The target is a DUF192 domain-containing protein from Deinococcus.

Target sequence: MKTFLLAAALLLGAASAQIKLPAGVSPIEFASAEVTFTGKVTKTLSLEAAITPEQSERGLMYRTSMPKDAGMLFLLGVQDRRVAFWMKNTLIPLDIAYFNSQGTIVDILQMKPCKATEANCPTYPSSKPVVGAIEMNLGWFKKNSIKAGDKVTFKMKY

Starting binder: EDIINPKNPFIKTPEEAKEFLDKYKDDIKKDLDPMFASLLVIELYRATRFLKKQKVSKKKKKKLKKIEKKLEKIIKKGGNAEEAFDELFDIVN

The two are predicted to dock like this:
Amino acid sequence: MKTFLLAAALLLGAASAQIKLPAGVSPIEFASAEVTFTGKVTKTLSLEAAITPEQSERGLMYRTSMPKDAGMLFLLGVQDRRVAFWMKNTLIPLDIAYFNSQGTIVDILQMKPCKATEANCPTYPSSKPVVGAIEMNLGWFKKNSIKAGDKVTFKMKY
Amino acid sequence: EDIINPKNPFIKTPEEAKEFLDKYKDDIKKDLDPMFASLLVIELYRATRFLKKQKVSKKKKKKLKKIEKKLEKIIKKGGNAEEAFDELFDIVN
């Protein structure tokens, strides 16, 4: 039986929703992190965290909604590298903020959904080397007055 | 430089694993900023998983599985990663 993300609801309070996972696609559990953005305002959230390559590949695929302040922190390593995310099987529009090893947001991009039936999903590369990314609902960074040059820190939740 | 797909290992060769460990061997001994420490542990974890997937001896693979479990525990519960770092360092050197 394909898993509805009930476990994610327990970690974040309010739940995101998703479609039934396709045949052959296994559920993935994510870590959790406290994420603090520091710009014009300071905002601290509890986000899901993708650490393993498998978690990063799944990301927010198959979600049909998220609560307004839900999102996902992607942690890739300590060495700054250029990366590109894509929206394959990602059914909701997202903002992505890329951040470097110094906790500086280097890019914020808007990403369009890309269904499984689409032949090609675009990629959204970072303009500079980074160590991670944060995906939120489309418009979240602008609504919360967070922009490139602002700071982000995180602390893994146990 | 190439643009990396986040699902792929960032360390793509054993030589890159050695370079990573050499670069951070002194940092692991310090009282690290918590965010930096977490990122270092995550790259250790990814490097360990990459090396575990390589063609290596059964003895080496058993050591890598043990290091992987230590790093998973540190990621989940916190803790000092110096022992896991040193063990991985010894495997690649």
């Amino acid at each position: 039986m394909k898993t509805f993300l009930l476990a994610a609801a327990l970690l974040l309070g309010a739940a995101s929703a998703q479609i039934k996972l396709p045949a052959g696609v296994s559920p993935i559990e994510f870590a959790s992190a406290e994420v603090t953005f520091t710009g014009k305002v300071t905002k601290t959230l509890s986000l899901e965290a993708a650490i393993t390559p498998e978690q990063s590949e799944r990301g927010l695929m198959y979600r049909t909604s998220m609560p307004k302040d839900a999102g996902m922190l992607f942690l890739l390593g300590v060495q700054d590298r250029r990366v590109a995310f894509w929206m394959k099987n990602t059914l909701i529009p997202l903002d992505i903020a890329y951040f470097n090893s110094q906790g500086t947001i280097v890019d914020i991009l808007q990403m369009k959904p890309c269904k499984a039936t689409e032949a090609n999903c675009p990629t959204y590369p970072s303009s500079k080397p980074v160590v991670g990314a944060i995906e939120m609902n489309l418009g979240w960074f602008k609504k919360n007055s967070i922009k490139a040059g602002d700071k982000v820190t995180f602390k893994m939740k146990y | 430089e190439d643009i990396i797909n986040p699902k792929n290992p960032f360390i793509k060769t054993p030589e890159e694993a050695k370079e990573f460990l050499d670069k951070y061997k002194d940092d692991i001994k310090k009282d690290l900023d918590p965010m930096f420490a977490s990122l270092l542990v995550i790259e250790l974890y990814r490097a360990t998983r990459f090396l575990k997937k390589q063609k290596v001896s059964k003895k080496k693979k058993k050591k890598l599985k043990k290091i992987e479990k230590k790093l998973e525990k540190i990621i989940k519960k916190g803790g000092n990663a110096e022992e896991a770092f040193d063990e991985l360092f010894d495997i690649v050197n």

Every structure here is predicted, and every statement about binding is inferred from those structures rather than measured.

## Mutant 1: E43R

Is predicted binding to the target enhanced by E43R?

Result: No, it is greatly diminished. In the starting design, E43 on binder helix 2 lies along the target's G77–Q79 loop, hydrogen-bonds to the backbone of V78 and Q79 and to the Q79 side chain, and forms a salt bridge with R81. The mutant cannot be placed reliably on the target. Arginine probably fails because it brings positive charge and hydrogen-bond donors to a site suited to an acceptor. The starting design remains the current lead.

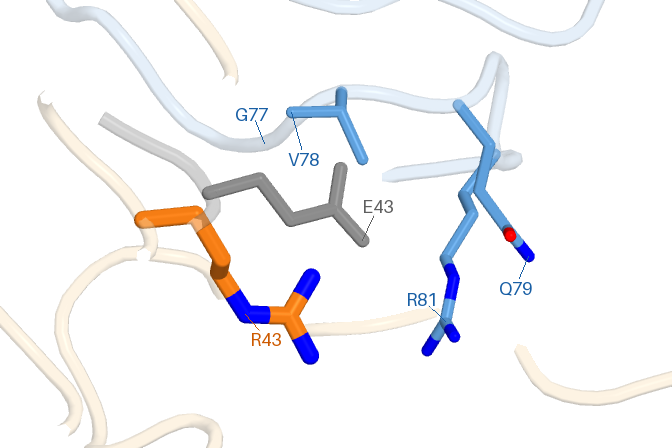
Binder change E43R near target G77, V78, Q79 and R81, with the old side chain gray, the new one orange and target residues blue. The close-ups each come from a single predicted structure, whose polar contacts are dashed; the text goes by what most predictions agree on, which may be fewer bonds.

## Mutant 2: K23Q and E43K

Going by the predictions, would I regret ordering K23Q with E43K?

Result: Probably; predicted binding gets much worse, so neither is kept. Again no dependable binding position emerges. K23, on binder helix 1, only grazes target Q79 in the current lead, so the charge reversal at binder position 43 is the likelier cause, though the pair is not separated.

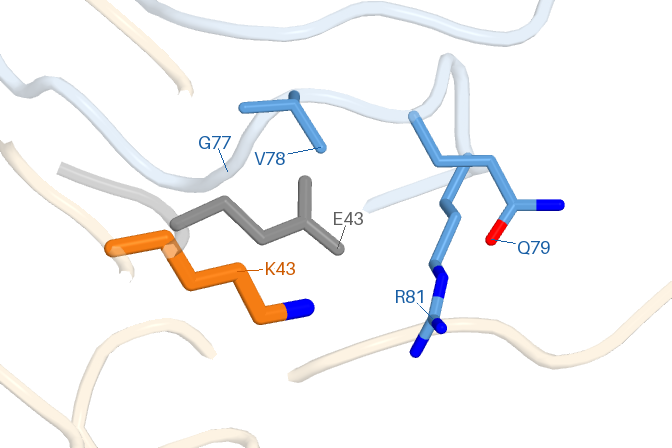
Binder change E43K beside target G77, V78, Q79 and R81.

## Mutant 3: F10L

Could you say whether F10L is predicted to be a favorable change?

Result: It is neutral for predicted binding and is not kept. F10, in the binder's N-terminal loop, rests against target L76, R81 and V83. Leucine retains L76 and R81 but loses V83, and binder K7 loses its salt bridge to target E57. A smaller hydrophobic side chain seems sufficient here.

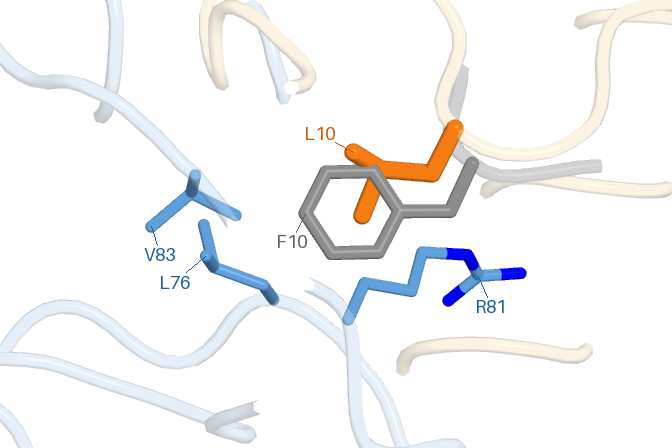
Binder change F10L with target L76, R81 and V83.

## Mutant 4: L39Y

Does L39Y enhance predicted binding?

Result: No, it is sharply diminished, and the current lead stays. L39, on binder helix 2, nestles among target L75, G77, V78, V131 and F154. Tyrosine reaches F99 but gives up L75 and G77. Its long, rigid ring and polar tip probably fit this greasy hollow less well than leucine does.

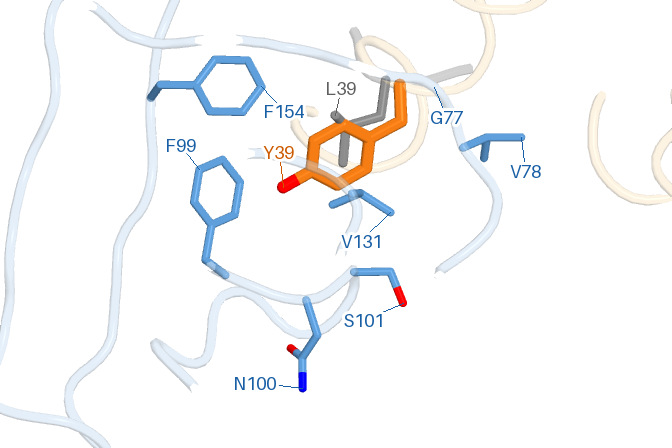
Binder change L39Y among target G77, V78, F99, V131 and F154.

## Mutant 5: E43Y and K76R

Is E43Y with K76R an order I'd regret, on predicted binding?

Result: Probably; it is predicted to bind far worse and is dropped. Binder Y43 touches only target V78, without glutamate's hydrogen bonds or salt bridge. On binder helix 3, R76 makes fuller contact with target Y158 than lysine does. Since tyrosine is uncharged, the result suggests that losing the acid is costly even without a charge reversal.

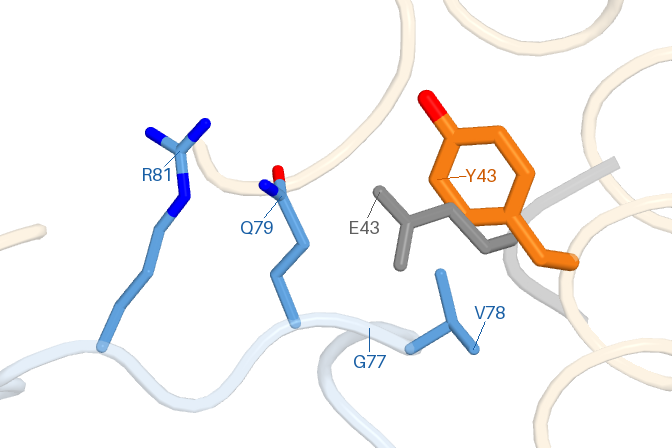
Binder change E43Y beside target G77, V78, Q79 and R81.

## Mutant 6: I4Q and R46F

Would you call I4Q with R46F favorable in the model?

Result: Predicted binding is neither helped nor harmed, so neither is kept. In the binder's N-terminal loop, Q4 loses isoleucine's contact with target R81 but preserves the backbone hydrogen bonds to R82 and A84, which need no particular side chain. On binder helix 2, F46 still meets target P53 but loses arginine's contact and hydrogen bond with L76. Those interactions appear dispensable.

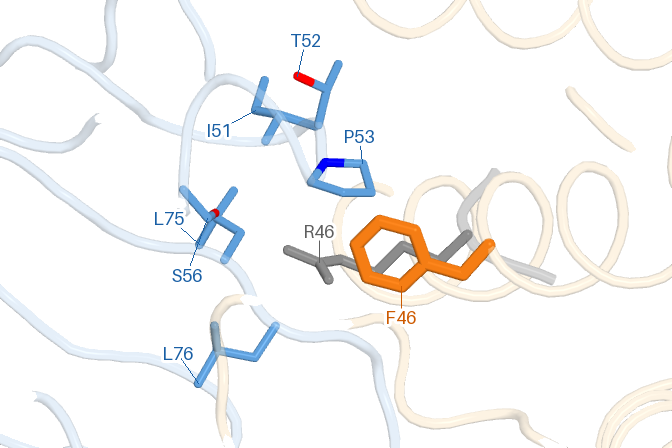
Binder change R46F near target I51, T52, P53 and L76.

## Mutant 7: F36L

Is binding expected to be enhanced by F36L?

Result: No, predicted binding is essentially unaltered, and the current lead stands. F36, on binder helix 2, leans on target V78, whereas leucine only brushes V78 and S101. Binder F20 now contacts V78 more fully, which may compensate.

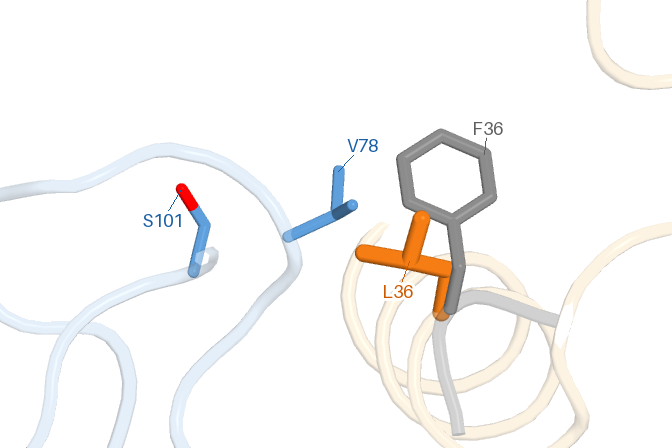
Binder change F36L with target V78 and S101.

## Mutant 8: K7L and L40I

Would the predictions make me regret ordering K7L with L40I?

Result: Not really; predicted binding is about the same, and neither is adopted. L7, in the binder's N-terminal loop, still touches target E57 but cannot form lysine's salt bridge. I40, on binder helix 2, sits more closely against target V78 than leucine does. Either the salt bridge matters little or the added hydrophobic contact offsets its loss.

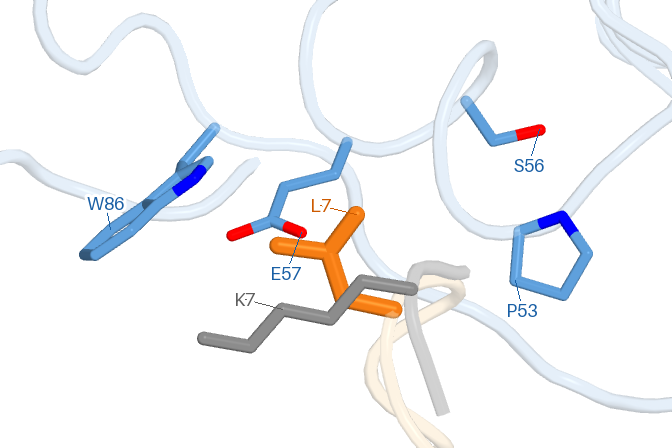
Binder change K7L near target P53, S56, E57 and W86.

## Mutant 9: F10Y and I75F

Could you tell me whether F10Y with I75F is predicted to be favorable?

Result: The pair is neutral for predicted binding and is left behind. Like leucine, tyrosine at binder position 10 holds target L76 and R81 and loses V83. On binder helix 3, F75 touches target I51 just as isoleucine does, so the larger ring finds no new partner.

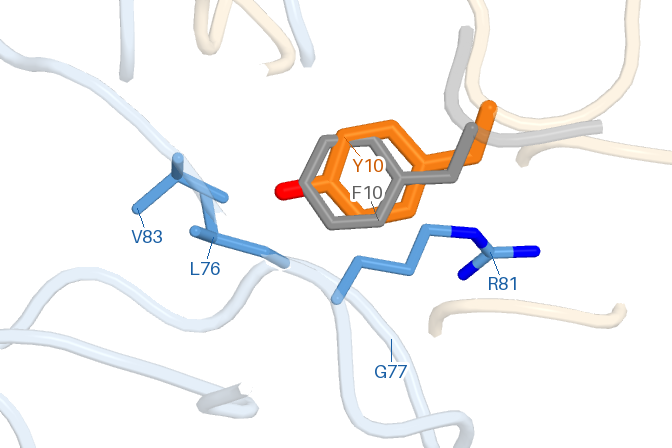
Binder change F10Y with target L76, G77, R81 and V83.

## Mutant 10: F10M and R46F

Do F10M and R46F together enhance predicted binding?

Result: No, it is essentially unaltered, so the current lead stays. Binder M10 contacts target L76 and R81, loses V83 and adds a hydrogen bond from its backbone to R81. Binder F46 lies against target P53 and L76 without arginine's hydrogen bond. Both positions appear to tolerate varied side chains.

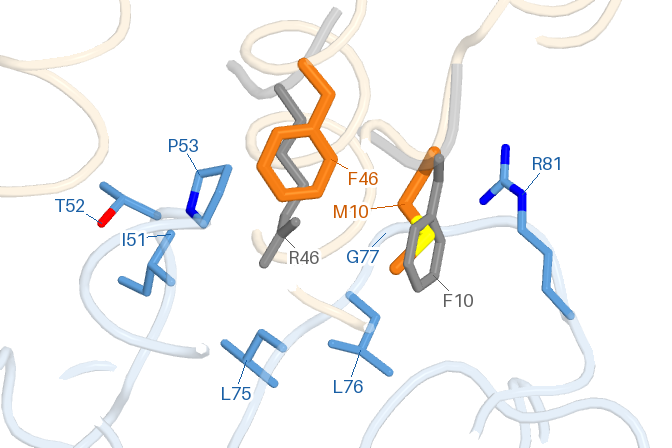
Binder changes R46F and F10M near target P53, L76 and R81.

## Mutant 11: F20Y

Is F20Y something I'd regret ordering, as far as modeled binding goes?

Result: Probably; predicted binding falls steeply, and the change is dropped. F20, on binder helix 1, only skims target V78 and Q79. Tyrosine presses more closely on V78, but binder E43 loses its hydrogen bonds to Q79. The added hydroxyl may disturb that neighboring polar network, costing more than the closer contact gains.

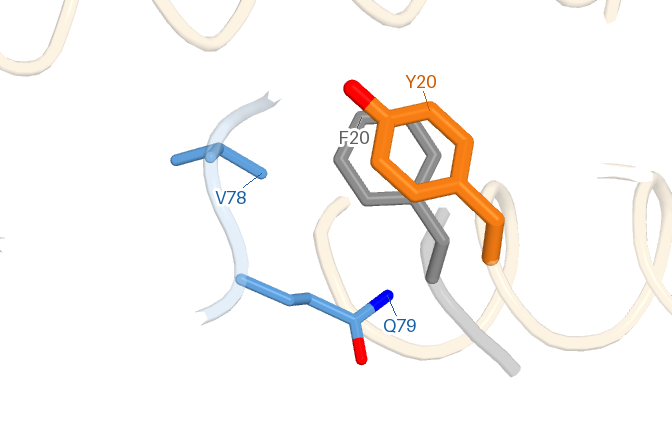
Binder change F20Y beside target V78 and Q79.

## Mutant 12: D2G and E43R

Is D2G with E43R a favorable combination in the predictions?

Result: No, it is strongly unfavorable for predicted binding and is not kept. Near the binder's N-terminus, glycine gives up aspartate's faint contact with target R82. The binder shifts on the target, and its R43 lies close to target R81, putting like charges where there was a salt bridge. E43R is already damaging alone, and D2G does not rescue it.

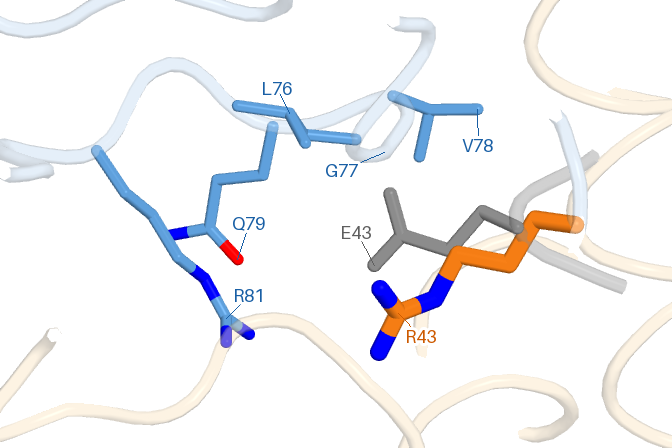
Binder change E43R near target L76, G77, V78, Q79 and R81.

## Mutant 13: L39V

Is modeled binding enhanced by L39V?

Result: No, it is greatly diminished, and the current lead holds. Binder V39 retains target V78 and F154 but no longer reaches L75, G77 or V131. With both a larger and a smaller residue faring badly, and both losing L75 and G77, this hollow seems to select for leucine's shape.

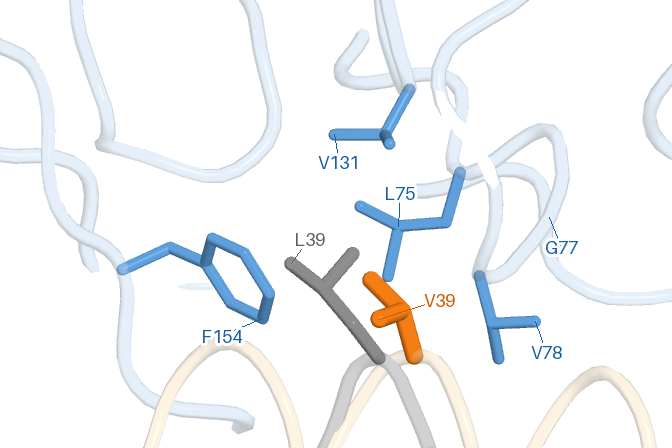
Binder change L39V among target L75, G77, V78, V131 and F154.

## Mutant 14: R46N and K76F

Judging by the model, would I regret ordering R46N with K76F?

Result: No, predicted binding improves, and this mutant becomes the current lead. On binder helix 2, N46 trades arginine's contacts with target P53 and L76 for a hydrogen bond to the backbone of I51. On helix 3, where lysine only grazes target Y158, F76 settles against A31, M156, K157 and Y158. A short amide suits a nearby backbone, and an aromatic ring can cover a largely nonpolar patch. Either could explain the gain, since neither change is tested alone.

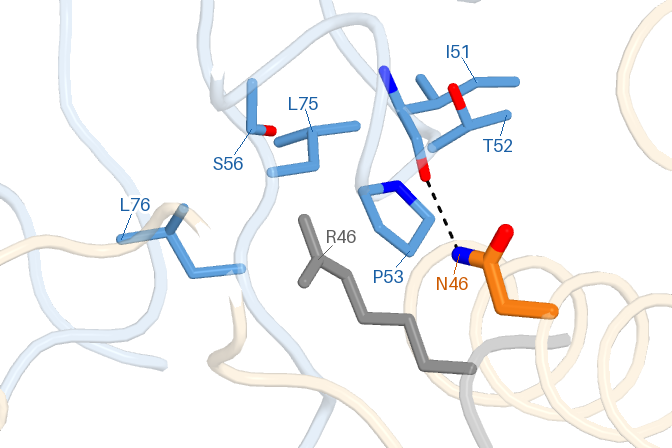
Binder change R46N near target I51, T52, P53 and L76.

## Mutant 15: I4Y

Could you say whether I4Y is expected to favor binding?

Result: It is neutral for predicted binding and is not adopted. In the current lead, binder I4 only brushes target A84. Y4 lies against target R81 and makes backbone hydrogen bonds with R82 and A84, as I4 does in the starting design. These contacts do not explain why there is no gain.

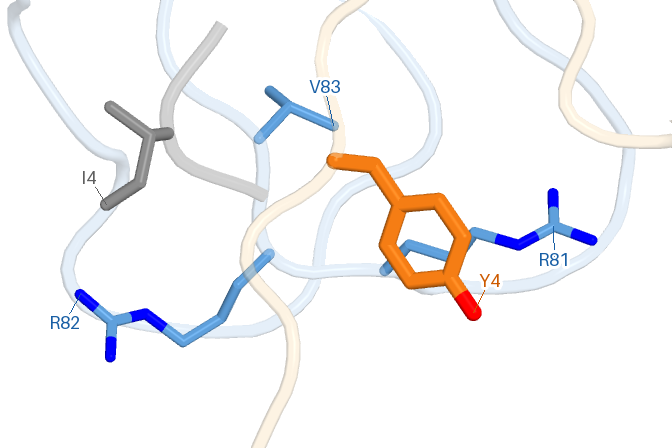
Binder change I4Y near target R81, R82 and V83, with the old binder laid onto the new pose.

## Mutant 16: P9A

Does P9A enhance the computed binding?

Result: Yes, predicted binding is enhanced, and this mutant becomes the current lead, retaining R46N and K76F. In the binder's N-terminal loop, A9 keeps proline's backbone hydrogen bond to target R81 and adds contact with L76. Binder I3, P6 and F10 also gain contacts with target P125, A84 and S56, respectively, although binder K23 loses a hydrogen bond to target Q79. Removing proline's ring may let the loop settle more snugly.

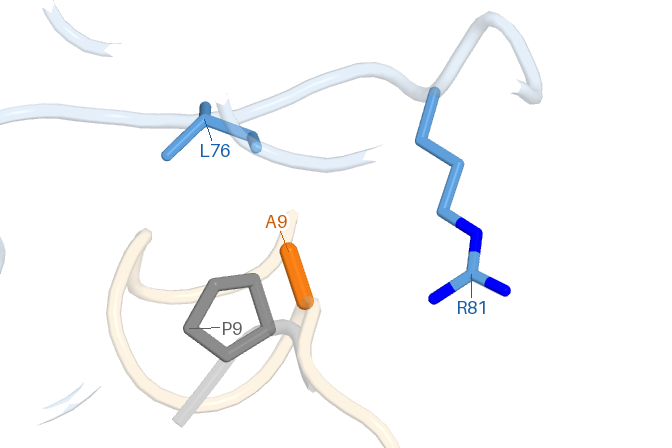
Binder change P9A with target L76 and R81.

## Mutant 17: M35Q

Would I regret ordering M35Q, going by predicted binding?

Result: Not really; predicted binding is about the same, and the current lead stays. M35, on binder helix 2, rests on target F99, G103 and F154. Glutamine loses F99 and G103, but touches T153 and F154 and hydrogen-bonds to the backbone of V152 and F154. Polar bonds to this strand appear to replace hydrophobic contact about evenly.

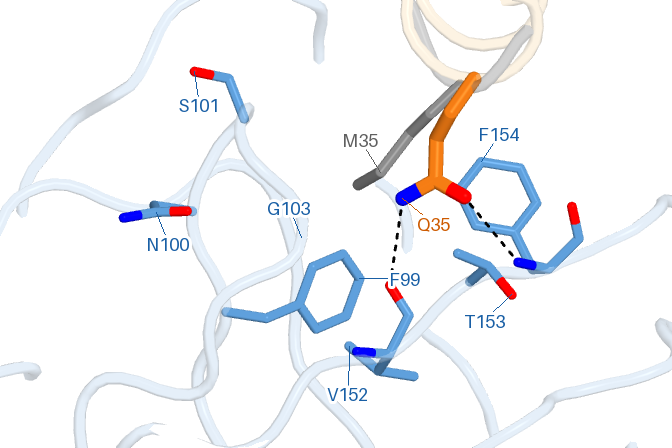
Binder change M35Q near target F99, G103, V152, T153 and F154.

## The final design

The best design is mutant 16, which carries P9A, R46N and K76F. It is predicted to bind far better than the start, with a confidently modeled interface.

Final binder: EDIINPKNAFIKTPEEAKEFLDKYKDDIKKDLDPMFASLLVIELYNATRFLKKQKVSKKKKKKLKKIEKKLEKIIFKGGNAEEAFDELFDIVN

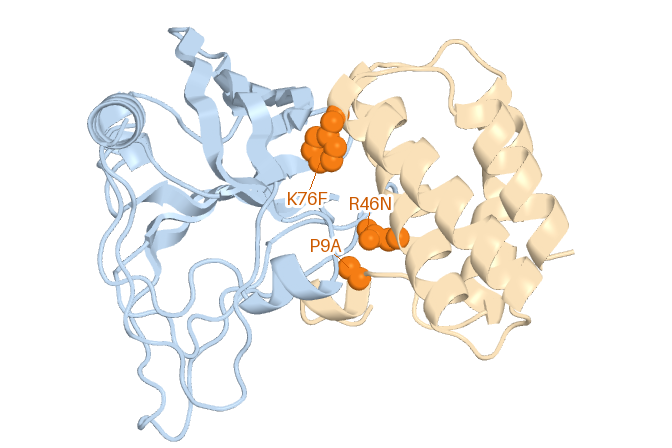
The whole final complex, with the target pale blue, the binder pale orange and the side chains that differ from the start as orange spheres.

## What the target wants

The predictions favor two anchors on binder helix 2: leucine at 39, fitted among target L75, V78 and V131, and glutamate at 43, accepting a hydrogen bond from the backbone of the target's V78 loop. They argue against tyrosine or valine at 39, basic residues or tyrosine at 43, and tyrosine in place of the nearby binder F20.

Around this core, the predictions favor binder N46 against the backbone of target I51 together with binder F76 on the patch formed by target A31 and M156–Y158. They also favor alanine over proline at binder position 9, in a loop that pairs through its backbone with target R82 and A84.

Binder positions 4, 7, 10, 35, 36, 40 and 75 tolerate the changes tried, with no predicted gain. An added contact is therefore not enough in itself, and the predictions favor extending the interface while leaving L39, E43 and their surroundings intact.